The target is an acyl carrier protein from Actinomycetes, one of the small proteins that ferry growing acyl chains between enzymes. The site is a short loop and the helices flanking it, with a neighboring stretch of chain along one edge. The binder is a nanobody.

Target sequence: MIPARDELIAQLRTMYAQALEFPVEVVTADVDLEAELGLDSLQNTMVLALATDRWRLPSSLGAQEPPTPLTVEAVADRILRSS

Starting nanobody: QWQLVESGGGLVQAGGSLRLSCTASGFTVSLVLTGWYRQTAGNEREWVAFINRRGETAYADSVKGRFTISRDNAKNTVYLQMNSLKPEDTAVYYCATTESTDEDAPRYWGQGTPVTVSS

Predicted structure:
């Protein structure tokens, strides 16, 4: 159900690119989504909701404090630890 | 139908400034993702800056703090203000637009405007 780390990162990059409305090449795995790309808390909540539905993750994932810095890598690692 | 026309390129000394303009026709620039790319001889085009439909901006690391992208919706035009120019900024600059975030290089491109920064 949950893909391997590299594929998970690729899918999360696409999901964040859609939320931010930037091309996926702009959303690298290690970019600071908040500081560099302007991601806000509503956008992050929406991406985590999509991820939760797609991979049937615990609903508590979105209740945790976001990683600092908030990066696609950090989100992917959190998802893998919670599965 | 869809056209992008760049202007404002030229020769400038290092440390100088230029403002590039990209005027769109056939579509409304605020309804798409618009950005600037640049290309040096023998290399692939690289993204420089983007502005999204909400007016939020993103910059490549090599230009952060020196370049500013902006949009004037009344003129259907996107600008790239380039300050503190360096010889390594020498390139052909292209305005480009895409409707989709999922993949890929932009779908529509301007003709390019050359910028030369002399030392």
């Amino acid at each position: 159900m949950i893909p391997a780390r590299d594929e998970l990162i690729a899918q999360l990059r696409t999901m964040y690119a859609q939320a931010l409305e930037f091309p996926v090449e702009v959303v690298t795995a290690d970019v600071d989504l908040e500081a560099e790309l302007g991601l806000d808390s509503l956008q992050n909540t929406m991406v985590l909701a999509l991820a939760t539905d797609r991979w049937r993750l615990p609903s508590s994932l979105g209740a945790q404090e976001p990683p600092t810095p908030l990066t696609v890598e950090a989100v992917a690692d959190r998802i893998l630890r919670s599965s | 139908q869809w056209q992008l026309v760049e202007s404002g390129g030229g020769l400038v000394q290092a440390g100088g400034s230029l403002r590039l303009s990209c005027t769109a026709s056939g579509f409304t620039v605020s309804l798409v993702l618009t950005g600037w790319y640049r290309q040096t001889a023998g290399n692939e085009r690289e993204w420089v800056a983007f502005i999204n439909r909400r007016g939020e901006t993103a910059y490549a690391d090599s230009v952060k703090g020196r370049f500013t992208i902006s949009r004037d919706n009344a003129k259907n035009t996107v600008y790239l203000q380039m300050n503190s120019l360096k010889p390594e900024d020498t390139a052909v600059y292209y305005c480009a637009t895409t409707e989709s975030t999922d993949e890929d290089a932009p779908r529509y491109w301007g003709q390019g405007t050359p910028v030369t920064v002399s030392s």

Numbering runs sequentially along each chain and follows no antibody scheme. At the center of the site are the target's Glu21, Phe22 and Pro23. Each variant is made from the best design so far, called the parent, and compared with it. Every structure and binding effect here is computed, and none has been measured.

We begin in the nanobody's CDR3 loop, with serine in place of Thr101. The threonine rests against the target's Ala17, Gln18, Glu21 and Phe22, and shares a backbone hydrogen bond with its Val24. Honestly, the serine mutant looks like a wash in the prediction. Serine only grazes the surface, which suggests that threonine's packing adds little here. The parent stays.

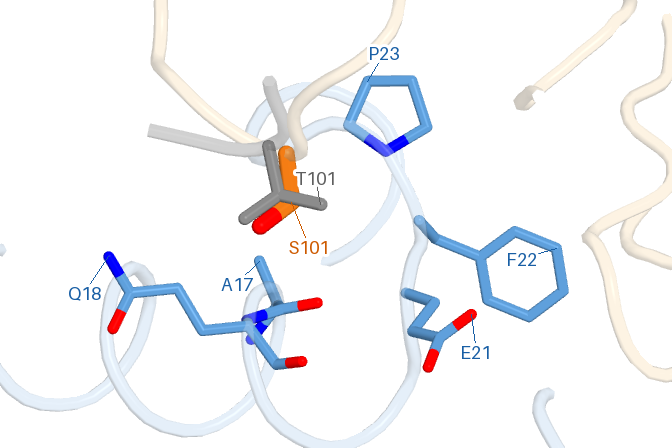
Serine (orange) in place of Thr101 (gray), with target residues Ala17, Gln18, Glu21, Phe22 and Pro23 in blue. Here and below, any dashes link polar atoms that lie close in one sampled model; a bond that most other predictions lack is treated as absent in the text.

Next comes valine in place of Thr101, exchanging a hydroxyl for a methyl against the same patch. For this change, predicted binding is steady. Valine covers much the same ground and adds the target's Pro23, though the backbone hydrogen bond is gone. In this parent, the position seems tolerant of small side chains.

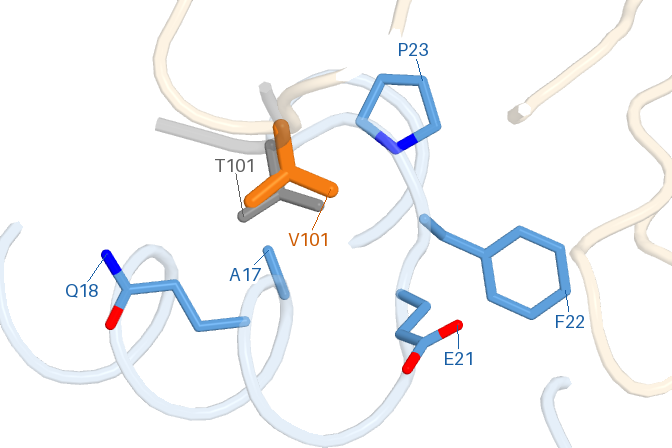
Valine in place of Thr101, beside the target's Ala17, Gln18, Glu21, Phe22 and Pro23.

In CDR2, Phe50 lies against the target's Phe22, Pro23 and Val26, and this variant has histidine in its place. As far as binding goes, the change is predicted to be severely detrimental. No reliable bound arrangement emerges. Histidine keeps a flat ring, but is probably too polar for such a greasy patch.

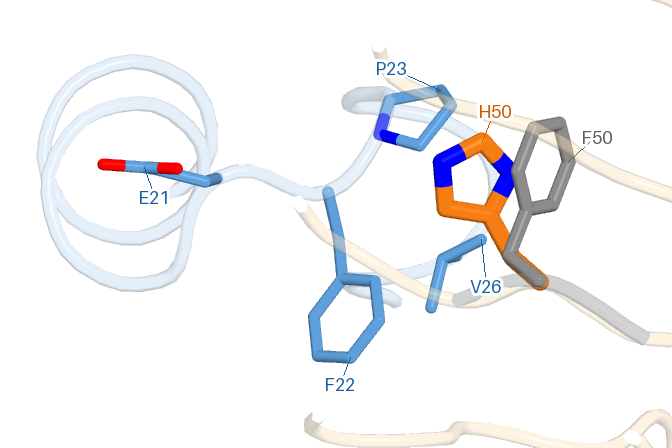
Histidine in place of Phe50, with the target's Glu21, Phe22, Pro23 and Val26.

Over in CDR1, glutamate goes in place of Leu33, which touches the target's Glu21 and Phe22. This mutant looks like a big step backward in modelled binding. Its position on the target is uncertain, but an acid here would plausibly repel Glu21 and sit poorly against the ring of Phe22.

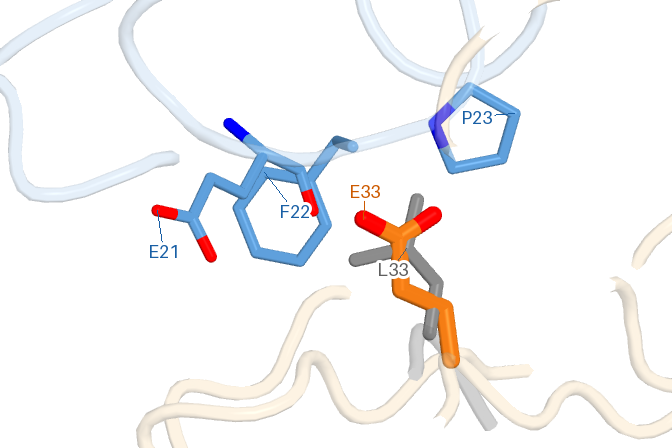
Glutamate in place of Leu33, near the target's Glu21, Phe22 and Pro23.

Three CDR2 changes arrive together: glutamate in place of Asn52, histidine in place of Arg53 and lysine in place of Arg54. The asparagine hydrogen-bonds to the backbone of the target's Leu20 and leans on its Glu21 and Phe22, while both arginines form salt bridges with Glu21. For this trio, expected binding is far lower, with no dependable picture of the complex. Making the loop less positive around a target acid is a likely cause, though no single change can be blamed.

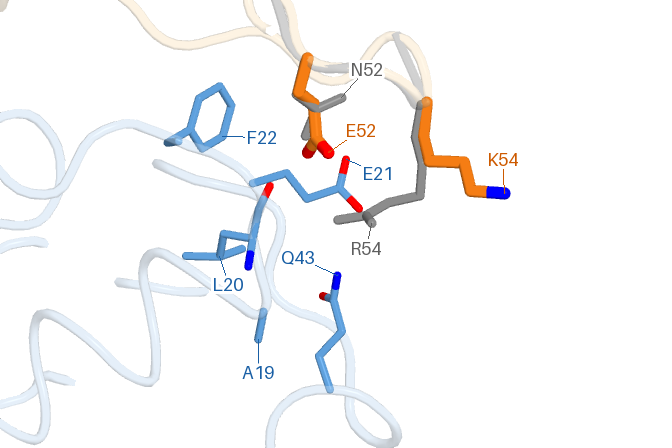
Glutamate in place of Asn52 and lysine in place of Arg54, overlaid on the parent's pose by the target's Ala19, Leu20, Glu21, Phe22 and Gln43.

Farther along CDR2 comes arginine in place of Glu56, a residue that just brushes the target's Leu20, Phe22 and Gly38. As far as predicted binding goes, this is beneficial. The arginine hydrogen-bonds to the backbone of Gly38, while the binder's Thr101 loses contact with the target's Ala17. Trading a negative charge for a positive one probably suits this acidic target. The variant becomes the parent.

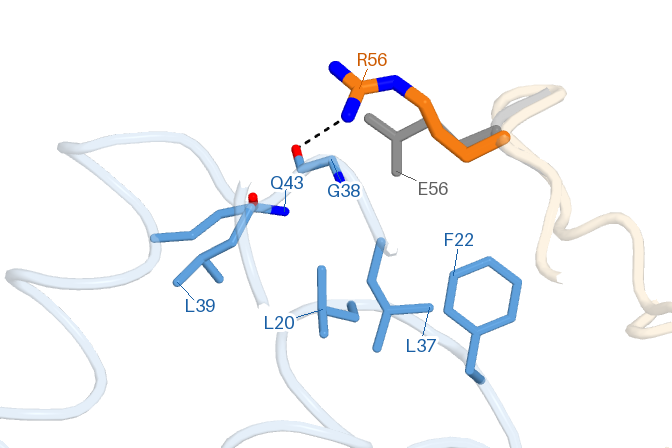
Arginine in place of Glu56, among the target's Leu20, Phe22, Leu37, Gly38, Leu39 and Gln43.

The next variant has glycine in place of Val32, tyrosine in place of Leu33 and serine in place of Thr101. In the parent, Val32 makes no lasting contact, Leu33 meets the target's Glu21, Phe22 and Pro23, and Thr101 meets Glu21 and Phe22. Honestly, this mutant looks like a large improvement in the prediction, and all three changes carry forward.

The tyrosine settles against Phe22 and Pro23, and the serine hydrogen-bonds to Glu21. Elsewhere on the binder, Arg54 recovers its salt bridge to Glu21, and Asp104 comes up against the target's Val24, forming a backbone-to-backbone hydrogen bond. In exchange, Tyr37 stops packing against the target's Glu25, and Arg56 loses its hydrogen bond. CDR3 may have found a better seat, but this variant alone cannot say which change is responsible.

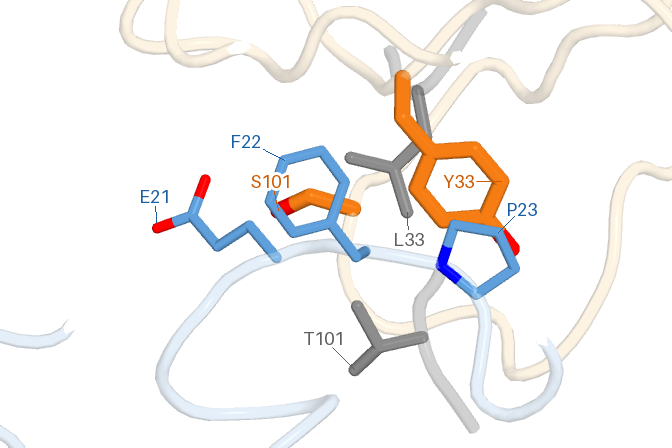
Serine in place of Thr101 and tyrosine in place of Leu33, with the earlier binder overlaid on the new pose by the target's Glu21, Phe22 and Pro23.

Now leucine returns in place of Tyr33, removing the ring that lies on the target's Phe22 and Pro23. For this reversal, computed binding is far lower. Leucine still reaches both residues, but the binder's Ser101 loses its hydrogen bond and its Asp104 lets go of the target's Val24. Position 33 therefore matters, perhaps through its influence on how CDR3 sits.

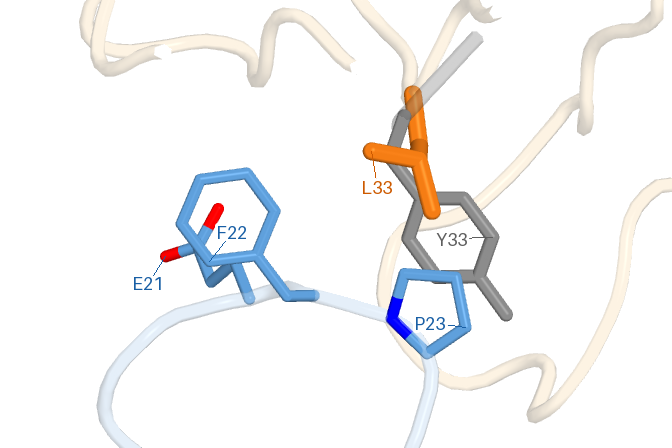
Leucine in place of Tyr33, beside the target's Glu21, Phe22 and Pro23.

Another variant combines glutamine in place of Arg54, isoleucine in place of Thr57 and arginine in place of Ser101. Arg54 bonds to the target's Glu21 and Ala19 backbone, Thr57 skims its Phe22 and Glu36, and Ser101 hydrogen-bonds to Glu21. As far as binding goes, the set is predicted to be detrimental. Glutamine hardly reaches Glu21, the new arginine touches it without a salt bridge, and isoleucine stays peripheral. A positive charge apparently needs the proper placement to pair with this acid.

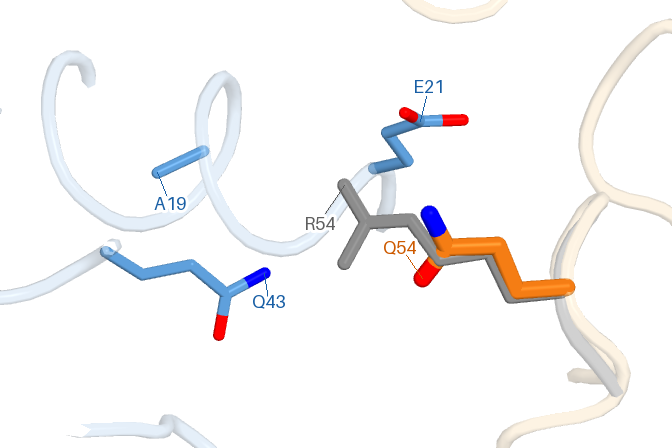
Glutamine in place of Arg54, with the target's Ala19, Glu21 and Gln43.

Then come threonine in place of Ile51, serine in place of Thr57 and valine in place of Ser101. The first two old residues only skirt the target, while Ser101 bonds to its Glu21. This mutant looks like a major setback in the prediction. Valine spreads over the target's Glu21, Phe22 and Pro23, the binder's Tyr33 shifts from the latter two onto Glu21, and Asp104 loses its backbone bond. Valine may be crowding the tyrosine, although losing Ile51 could also unsettle CDR2.

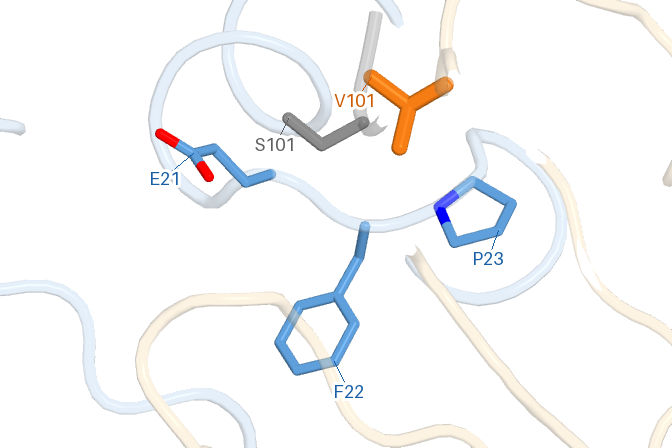
Valine in place of Ser101, with the earlier binder overlaid on the new pose by the target's Glu21, Phe22 and Pro23.

Next door, tyrosine goes in place of Asp102, which lightly touches the target's Gln18. For this change, predicted binding holds steady, and the parent is kept. The ring makes the same glancing contact, so it probably lies too near the rim to bury much surface.

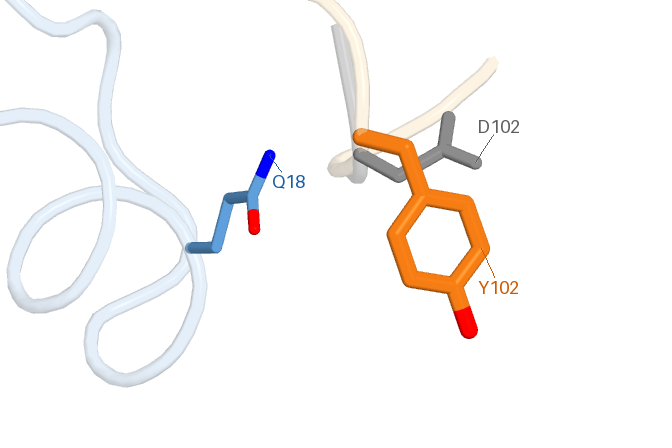
Tyrosine in place of Asp102, near the target's Gln18.

Isoleucine in place of Leu31, serine in place of Thr98 and aspartate in place of Glu99 all alter binder residues with no consistent target contact. As far as modelled binding goes, the combination is neutral. The replacements stay clear of the target too. Ser101 loses its hydrogen bond to the target's Glu21, a hint that this bond is dispensable.

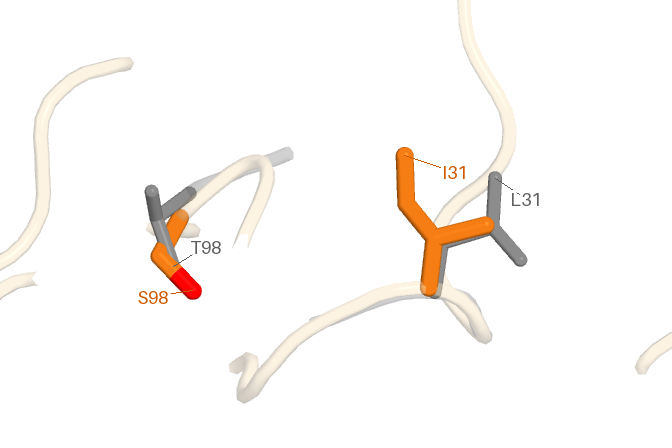
Isoleucine in place of Leu31 and serine in place of Thr98, with no target residue near enough to draw.

Alanine in place of Tyr33 trims the side chain facing the target's Phe22 and Pro23 down to a methyl group. Honestly, the alanine mutant looks like a wash in the prediction, so tyrosine stays. Alanine touches only Pro23 and the Ser101 hydrogen bond goes, but the binder's Asp104 keeps its hold on the target's Val24. The ring seems unnecessary, then. Leucine's trouble may be an awkward branched shape that both alanine and tyrosine avoid.

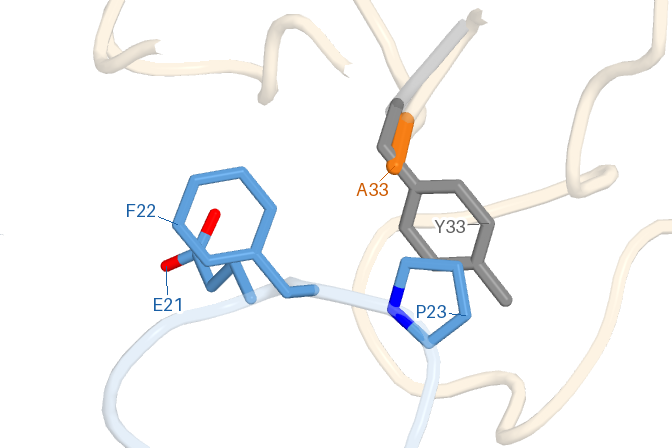
Alanine in place of Tyr33, facing the target's Glu21, Phe22 and Pro23.

Now take leucine in place of Tyr33, glutamate in place of Arg56 and valine in place of Ser101. On the target, the tyrosine meets Phe22 and Pro23, the arginine Gly38, and the serine Glu21. For these changes, expected binding is much lower. Leucine covers the central loop, glutamate makes only faint contact, and valine touches Glu21 with no hydroxyl to offer. The result fits the earlier single changes, which disfavor both Leu33 and Glu56, while valine's share is unknown.

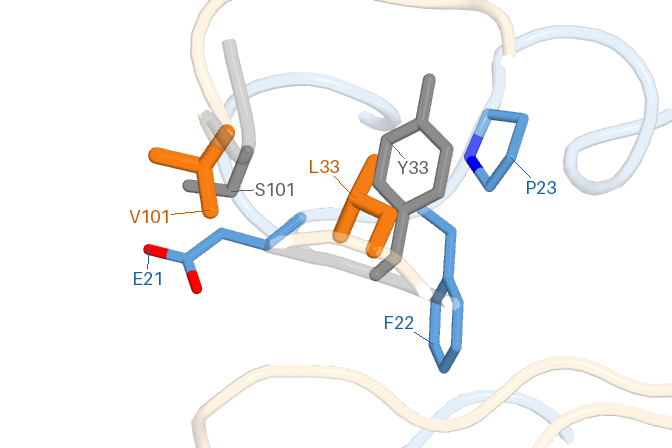
Leucine in place of Tyr33 and valine in place of Ser101, with the target's Glu21, Phe22 and Pro23.

Asparagine in place of Phe50 revisits the ring that covers the target's Phe22, Pro23 and Val26. As far as binding goes, this is predicted to be strongly detrimental. Asparagine reaches the same residues, but the binder's Trp47 slips off the target's Glu25, and Ser101 and Asp104 lose their hydrogen bonds. As with histidine, a polar group is probably a poor cover for this hydrophobic surface.

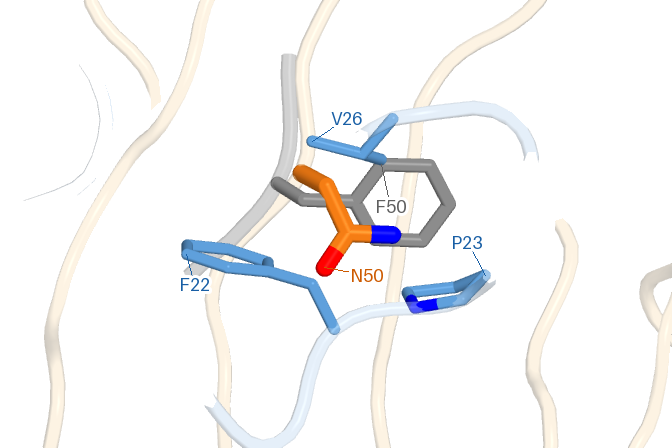
Asparagine in place of Phe50, against the target's Phe22, Pro23 and Val26.

Another combination puts aspartate in place of Asn52, proline in place of Arg53 and valine in place of Ala105. The old residues respectively bond to the target's Leu20 backbone, pair with its Glu21 and graze its Pro23. This mutant looks like a long step backward in the prediction, and it cannot be placed on the target with confidence. Once again an acid arrives near Glu21 as an arginine leaves, and proline may also distort the loop.

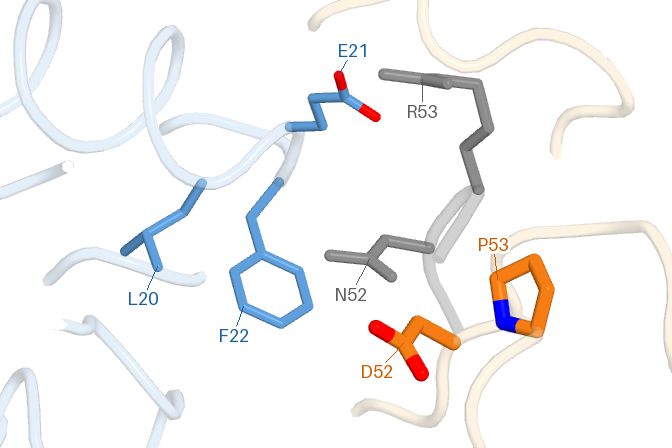
Aspartate in place of Asn52 and proline in place of Arg53, by the target's Leu20, Glu21 and Phe22.

Methionine in place of Tyr33 comes with valine in place of Phe50 and tryptophan in place of Arg54. The two old rings share the target's Phe22 and Pro23, and the arginine holds its Glu21 and Ala19. For this variant, computed binding is far lower. Methionine and valine still reach the hydrophobic patch, and tryptophan hydrogen-bonds to Glu21, but the arginine's salt bridge and backbone bond are gone. Thinner packing and lost charge may both contribute.

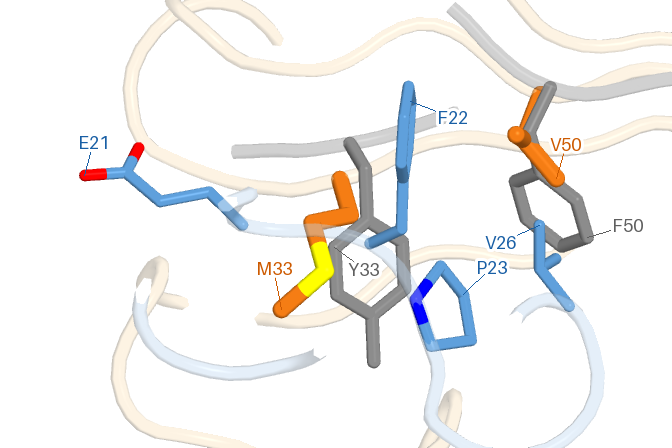
Valine in place of Phe50 and methionine in place of Tyr33, with the target's Glu21, Phe22, Pro23 and Val26.

The best design overall has glycine in place of Val32, tyrosine in place of Leu33, arginine in place of Glu56 and serine in place of Thr101. It is predicted to bind far better than the starting nanobody, and its interface is modelled with confidence.

Final nanobody: QWQLVESGGGLVQAGGSLRLSCTASGFTVSLGYTGWYRQTAGNEREWVAFINRRGRTAYADSVKGRFTISRDNAKNTVYLQMNSLKPEDTAVYYCATTESSDEDAPRYWGQGTPVTVSS

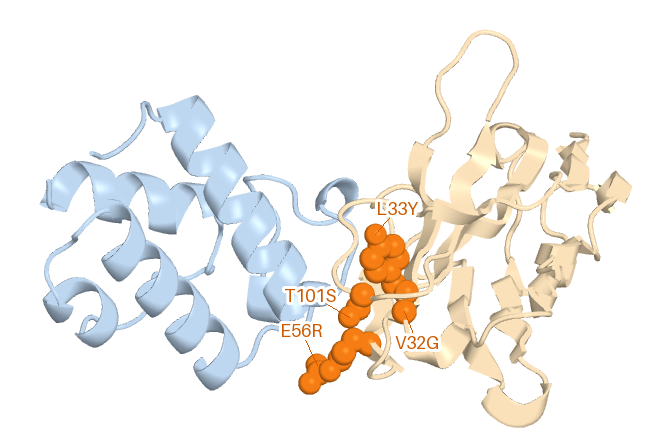
The whole final complex, with the target in pale blue, the binder in pale orange and the side chains that differ from the start as orange spheres.

The predictions favor a binder that covers the target's Phe22, Pro23 and Val26 with a large hydrophobic side chain, here Phe50, and surrounds its Glu21 with hydrogen-bond donors and positive charge. The binder's Asn52, Arg53 and Arg54 fill that second role, though they are only ever changed in groups. Arginine is preferred to glutamate at position 56. From the framework, Tyr37 and Trp47 meet the target's Glu25, and Lys64 pairs with its Glu36.

Binder position 33 does well with tyrosine or alanine, possibly because both let Asp104 bond to the backbone of the target's Val24. Serine suits position 101, although its hydrogen bond appears optional, and position 102 accepts either aspartate or tyrosine. The predictions argue against polar residues at 50, leucine or glutamate at 33, and combinations that add acids or remove arginines where CDR2 faces the target's Glu21.